Biochemist: The target is a JAB1/MPN/MOV34 metalloenzyme domain-containing protein from candidate phyla bacteria: MGSLRIAADLLAAMRAHGEETFPDECCGALLREAGGSLSLRRWTNIQNQLHRDDPEKHPRNARTAYYIDPKELLAVTRELDEAGGAIAALYHSHPDHAAYFSAEDRARAVIEDWDEPIYPDAAYIVLSVMGGEARDIKAFVWDDDAREFVEQDVEADQ

The starting design is a 64-residue minibinder: MKIVKTIKRLLRLALALNVDPEEAFEVFVEEAGLTKEEIREILEENFDEFDEEIRRIIKKYLEQ

How does it sit?

Structural biologist: All the structures and binding effects here are computed predictions, not laboratory measurements. Binder helix 1 lays L10, L13, A16 and L17 across a hydrophobic target surface that includes W43, L73, L74, I118 and Y119, while its T6 and R9 bond to target D81. The following loop meets target Y67. From helix 2, V27 rests on target P70 and K71, and E31 pairs with target R78. Helix 4 reaches target D113 and W114.

Biochemist: What does L10I/A16E/V19Y do to the binder?

Structural biologist: It gives a far poorer predicted binder. Originally, L10 lies against target L73, L74 and T77, A16 against target I118 and Y119, and V19 against target Y67, I68 and L73. The variant cannot be placed reliably. Charge or bulk may disrupt this snug nonpolar fit, but no substitution can be singled out.

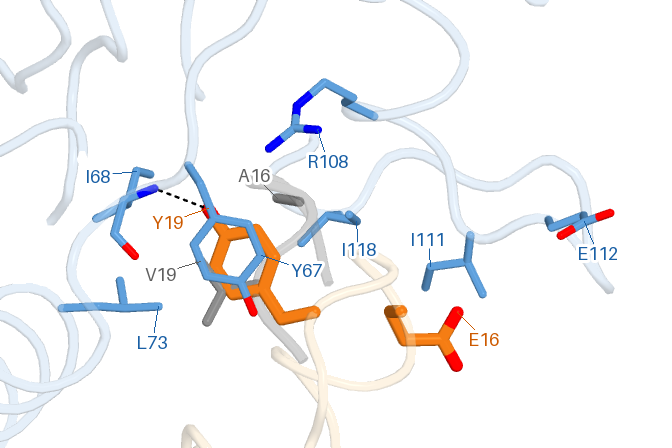
V19Y and A16E, with old side chains gray and new ones orange, near target residues in blue, including Y67, L73 and I118. Dashes in these pictures mark polar contacts in a single prediction; the text goes by what most predictions agree on, which may be fewer bonds.

Biochemist: And K5W/R12A?

Structural biologist: That is predicted to be tolerated, without gain, so the starting design stays. Both helix 1 positions are peripheral before and after: 5 grazes target D81, and 12 grazes target I118 and Y119.

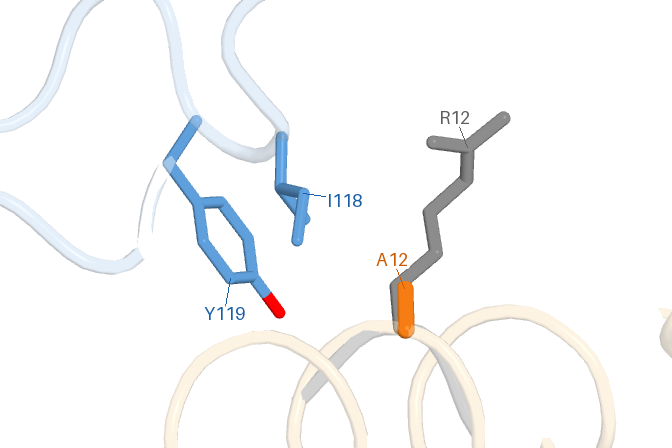
R12A beside target I118 and Y119.

Biochemist: What about I3V/K8R/L17R?

Structural biologist: It is a better predicted binder and becomes the running best. Positions 3 and 8 make no lasting target contact. R17 keeps leucine's packing against target W43, Y66, I68 and L90 and adds a hydrogen bond to that tyrosine. Arginine's long nonpolar stem may stand in for leucine while its tip bonds, though its contribution isn't isolated.

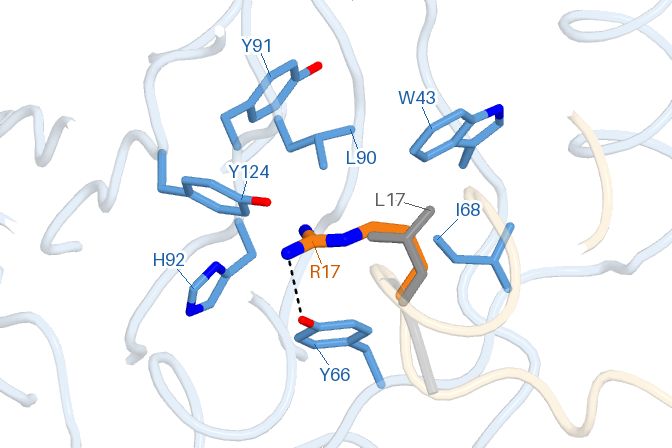
L17R among target W43, Y66, I68 and L90.

Biochemist: How does E52R/E53K fare?

Structural biologist: The pair is predicted to be damaging. In helix 4, position 52 leaves target W114, and 53 trades packing on target I111 for a glancing contact with target E112. Binder R56 also loses its salt bridge to target D113. Reversing both charges may shift the helix against this target loop.

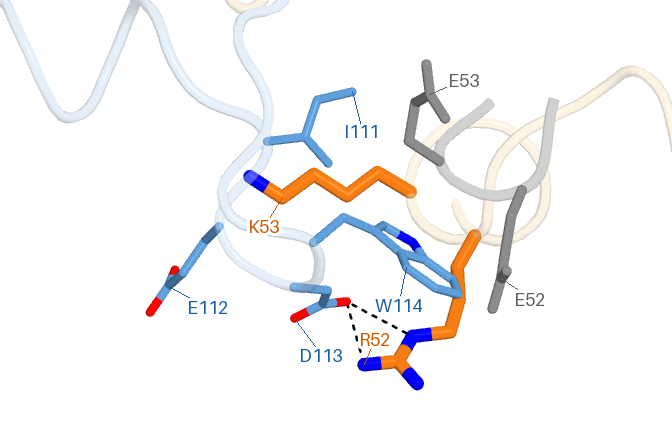
E52R and E53K near target I111, E112, D113 and W114.

Biochemist: And E23D/E63A?

Structural biologist: This is predicted to be advantageous and is carried forward. In helix 2, the shorter D23 keeps the hydrogen bond to target Y67, while the salt bridge with target K57 passes from binder position 23 to binder D20. That arrangement may suit the two acids better. Position 63 stays off the interface.

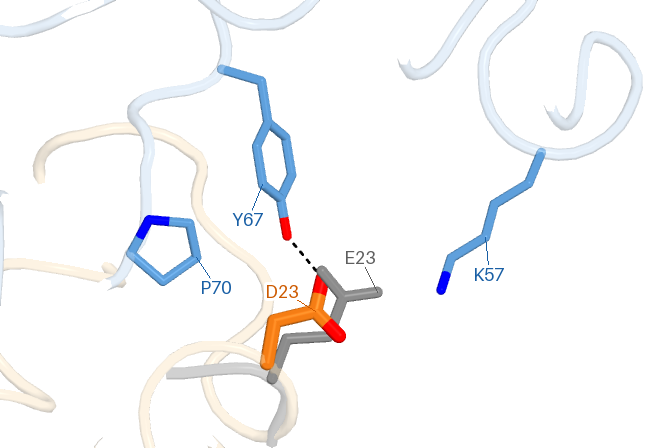
E23D with target K57, Y67 and P70.

Biochemist: What happens with R17L/N18G?

Structural biologist: A better predicted binder results, and it takes over as the running best. Restoring leucine gives up the bond to target Y66, but adds packing on target L73 and a backbone hydrogen bond to target R108. G18 only brushes that arginine, where asparagine packed against it. Glycine may ease the turn out of helix 1, so this doesn't establish that leucine alone beats arginine.

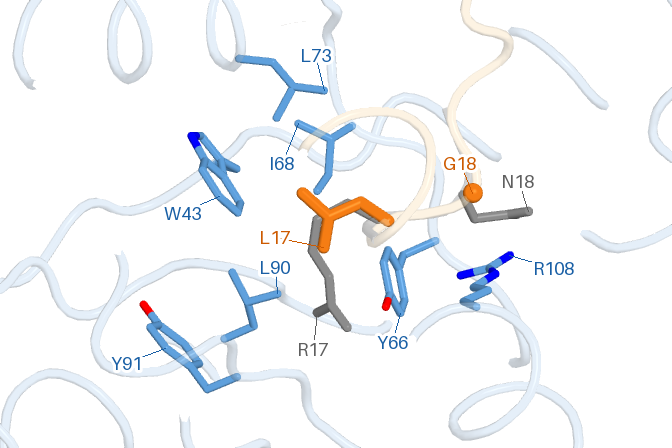
R17L and N18G near target W43, Y66, L73 and R108.

Biochemist: What of T6H/F28L?

Structural biologist: It is a poorer predicted binder. H6 retains threonine's hydrogen bond to target D81 and adds packing there and on target T77 and R78. In helix 2, however, L28 scarcely reaches target L74, which phenylalanine covered. That loss may outweigh the added contacts.

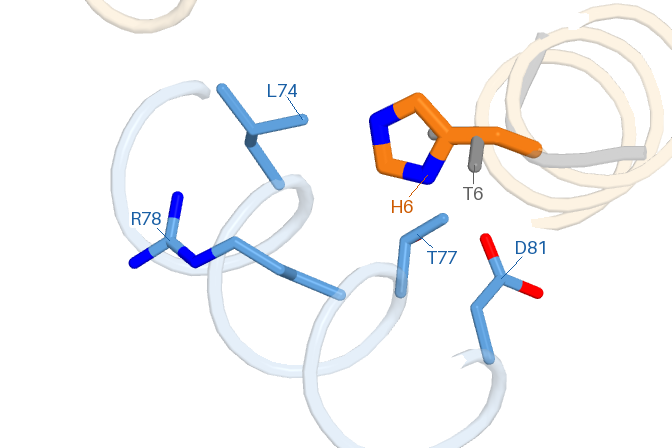
T6H beside target T77, R78 and D81.

Biochemist: And A14Y/L17K?

Structural biologist: Those are predicted to be severely damaging. Binder A14 sits just within reach of target L73, and binder L17 nestles against target W43, I68, L73 and L90; the variant has no dependable placement. Since arginine was accommodated at 17, positive charge alone is an unlikely explanation. Tyrosine may crowd position 14.

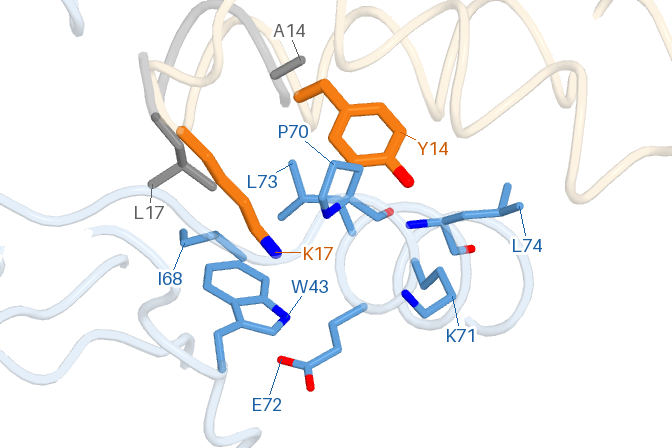
A14Y and L17K laid onto the earlier design's pose, near target W43, I68, P70 and L73.

Biochemist: How about V29A/E53N?

Structural biologist: That variant is a better predicted binder, and both substitutions are kept. Position 29 has no steady contact either way. N53 packs against target W114, where glutamate only skimmed target I111. In helix 1, L15 also gains target W114, L13 gains target V76, and R12 bonds to the backbone of target I118, although binder V19 loses target I68. A smaller, neutral residue at 53 may let the tryptophan settle between the helices.

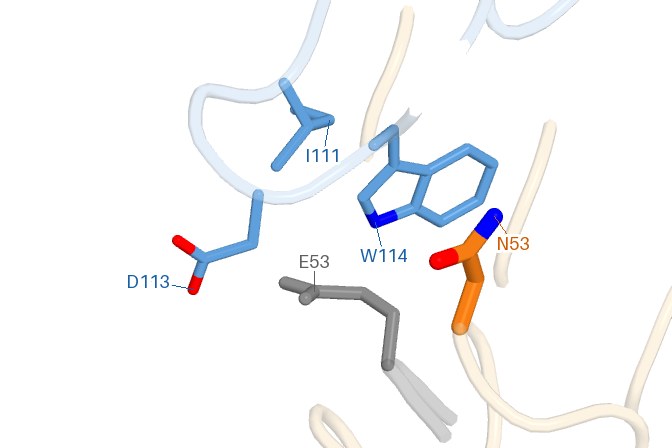
E53N with target I111, D113 and W114.

Biochemist: What does L43Y/K59E do?

Structural biologist: It is predicted to be damaging. These positions, in helices 3 and 4, don't engage the target before or after. Yet contacts shift elsewhere: despite some gains, binder L13 loses target V76 and binder L15 loses target W114. The effect is presumably indirect, perhaps through the binder's own packing.

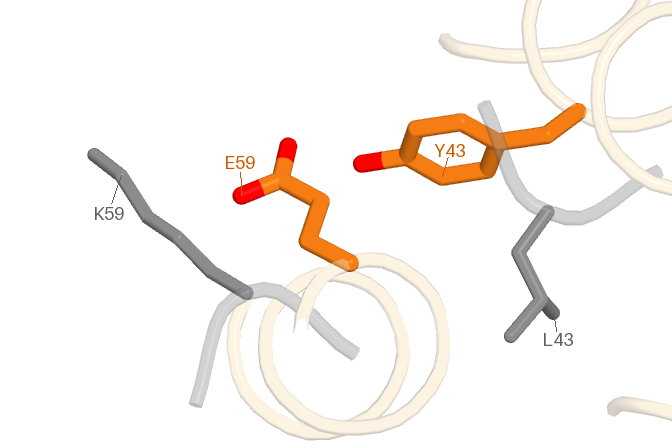
L43Y and K59E, with no target residue close enough to draw.

Biochemist: And D23E/E31D?

Structural biologist: The result is a poorer predicted binder. Position 23 still bonds to target Y67, and 31 still meets target L74 and R78, so the contacts don't explain it. The direction does agree with the earlier variant favoring aspartate at 23.

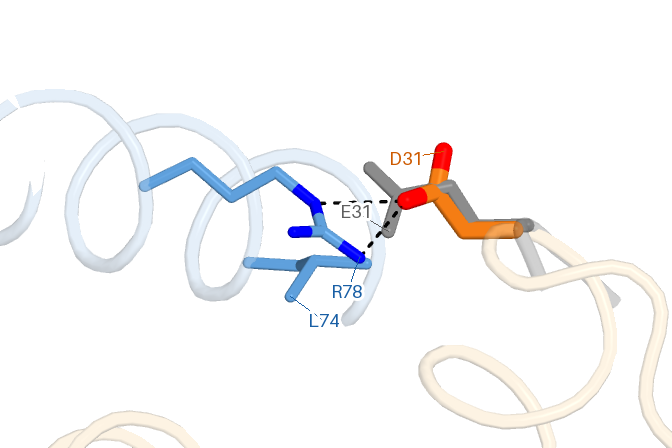
E31D beside target L74 and R78.

Biochemist: What about P21A/D51E?

Structural biologist: The pair is predicted to be tolerated, leaving the running best unchanged. Neither position, in helix 2 or the loop before helix 4, holds the target. Helix 1 exchanges some contacts, with its L15 moving from target W114 to I118, apparently an even trade.

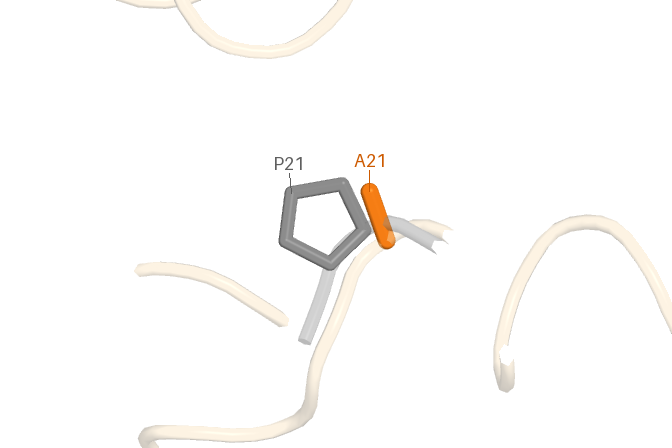
P21A, with no target residue within drawing range.

Biochemist: How does L10S/A16V come out?

Structural biologist: As a much poorer predicted binder. Serine touches target T77 but gives up leucine's packing on target L73 and L74. V16 keeps target Y119 and swaps target I118 for L90, A109 and Y124, while binder L13 loses its backbone hydrogen bond with target Y119. Uncovering the target leucines, wedging in a larger residue at 16, or both could be responsible.

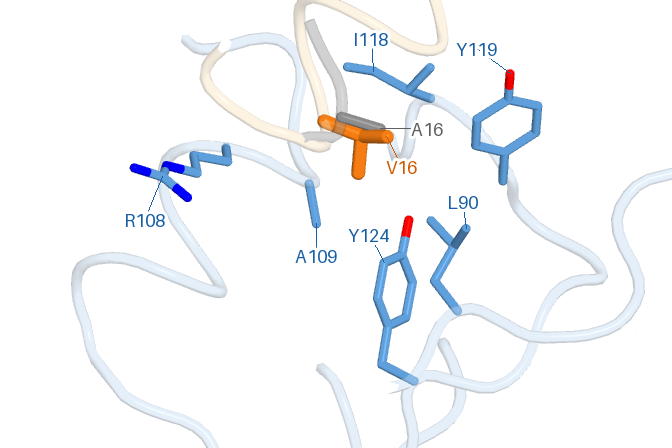
A16V among target L90, A109, I118, Y119 and Y124.

Biochemist: And L13V/D23L?

Structural biologist: That is predicted to be very damaging, with no trustworthy bound arrangement. Binder L13 normally spans target W43, L73, V76 and Y119. Valine is shorter and less suited to a helix, and leucine at 23 cannot make aspartate's hydrogen bond to target Y67. Either could matter.

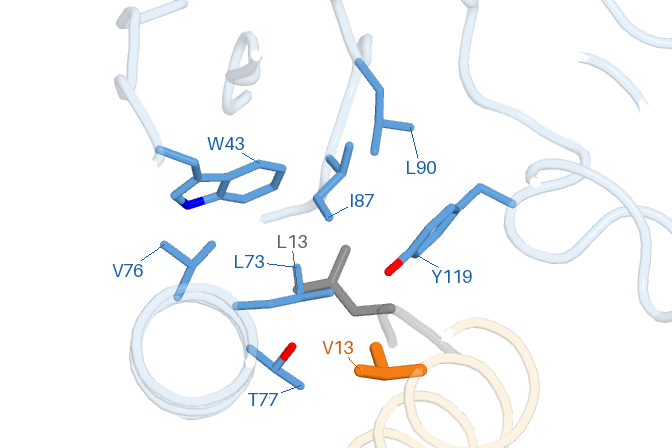
L13V near target W43, L73, V76 and Y119.

Biochemist: What happens with E26R/L43Y/K59E?

Structural biologist: It is a poorer predicted binder, as L43Y/K59E was, so adding E26R in helix 2 brings no rescue. None of these positions contacts the target steadily, but binder R12 lets go of target I118 and binder L13 of target V76, again suggesting an indirect effect.

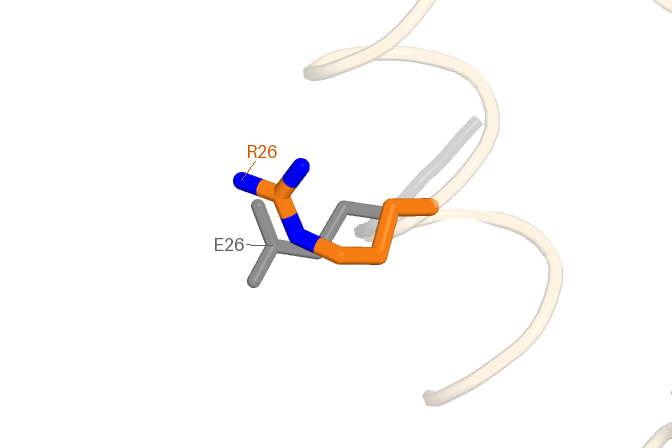
E26R, with no target residue near enough to show.

Biochemist: And A14M/L17F/V27F?

Structural biologist: Together they make a far poorer predicted binder. M14 now packs on target P70 and L73, F17 keeps target W43 and reaches target C27, I68 and L90, and F27 retains valine's partners. But the backbone hydrogen bonds from position 17 to target R108 and from binder D20 to target Y67 disappear. The extra bulk may unseat the binder's loop.

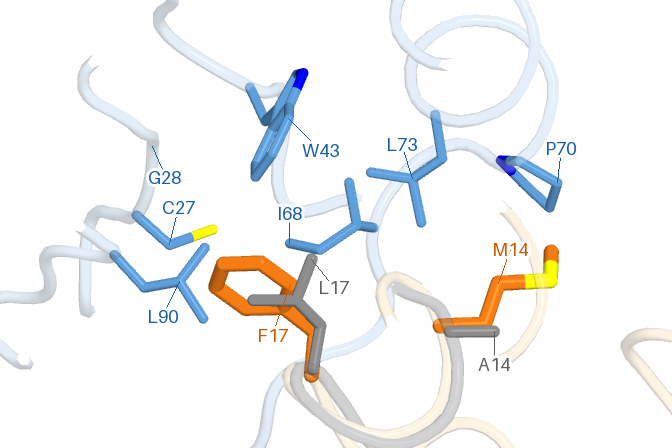
L17F and A14M near target C27, W43, P70, L73 and L90.

Biochemist: What about L13M/L17F?

Structural biologist: This is predicted to be strongly damaging. M13 keeps target W43, L73 and V76 but exchanges target Y119, hydrogen bond included, for T77. F17 again lacks the bond to target R108. Hydrophobicity alone seems insufficient here; shape probably matters too.

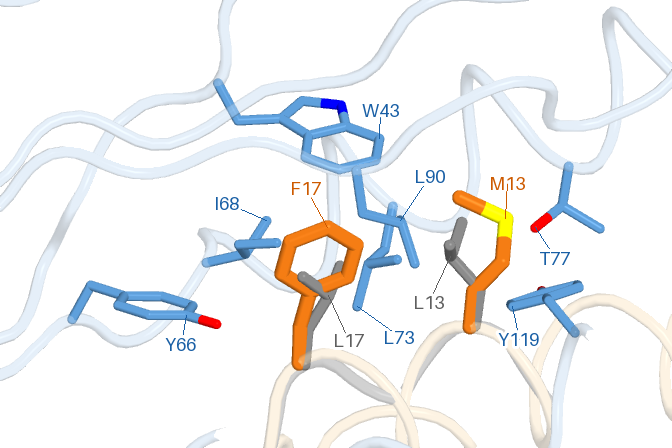
L13M and L17F among target W43, I68, L73, T77 and Y119.

Biochemist: How does L13F/A16I/I54A fare?

Structural biologist: It is a much poorer predicted binder. F13 spreads toward target T77, L80 and I87, losing target W43 and the bond with target Y119. I16 additionally reaches target L90 and Y124. Shortening 54 in helix 4 removes its contact with target W114, which binder L15 also loses. Crowding along helix 1 and poorer cover for the tryptophan are both plausible causes.

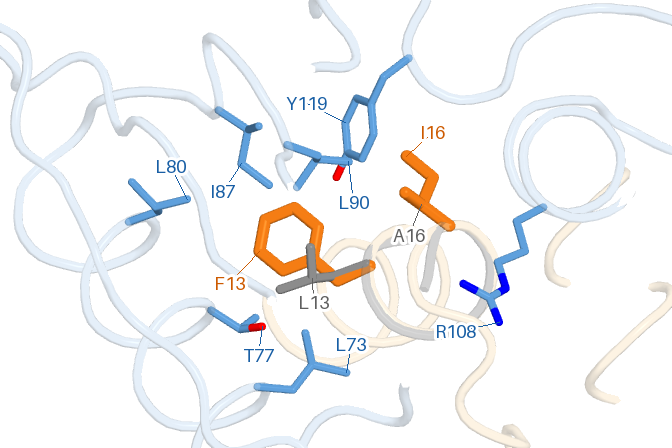
L13F and A16I near target L73, L80, I87, L90 and Y119.

Biochemist: And I57V/K60R?

Structural biologist: These are predicted to be tolerated, with no advantage, and aren't kept. Both are conservative helix 4 substitutions at positions without steady contact, and V57 merely grazes target W114.

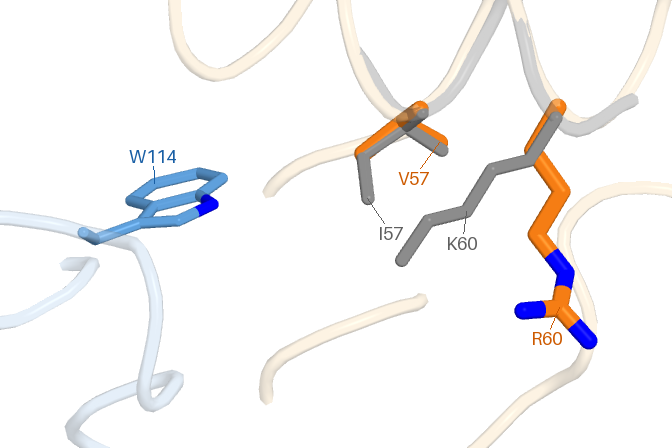
I57V and K60R with target W114.

Biochemist: Which design is best overall?

Structural biologist: The one carrying I3V/K8R/N18G/E23D/V29A/E53N/E63A, a far better predicted binder than the start, with a confidently modelled interface: MKVVKTIRRLLRLALALGVDPEDAFEVFAEEAGLTKEEIREILEENFDEFDENIRRIIKKYLAQ

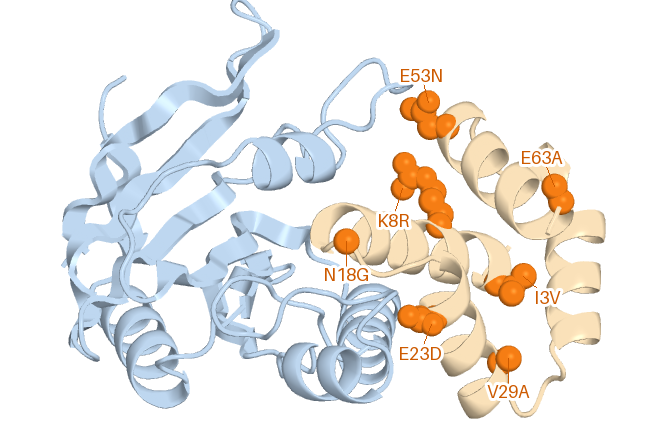
The whole final complex, with the target pale blue, the binder pale orange and side chains that differ from the start as orange spheres.

Biochemist: So what does this target want from a binder?

Structural biologist: The predictions favor a closely fitted hydrophobic face on helix 1: leucines at 10, 13 and 17 and a small alanine at 16, covering target W43, L73, L74, I118 and Y119. Arginine can also fit at 17, but the best design has leucine followed by glycine, with valines at 19 and 27 extending the nonpolar surface.

Around that, they favor polar partners: binder T6 and R9 for target D81, binder R12 for the backbone of target I118, binder D20 and D23 for target K57 and Y67, and binder E31 for target R78. Binder L15, N53 and I54 gather around target W114.

Because substitutions came in groups, individual preferences remain inferences. Still, the predictions argue against enlarging 14 or 16, reshaping 10 or 13, placing phenylalanine at 17, or making 52 and 53 both positive. Extra packing tends not to pay when backbone hydrogen bonds are lost, and even substitutions away from the interface can weaken predicted binding.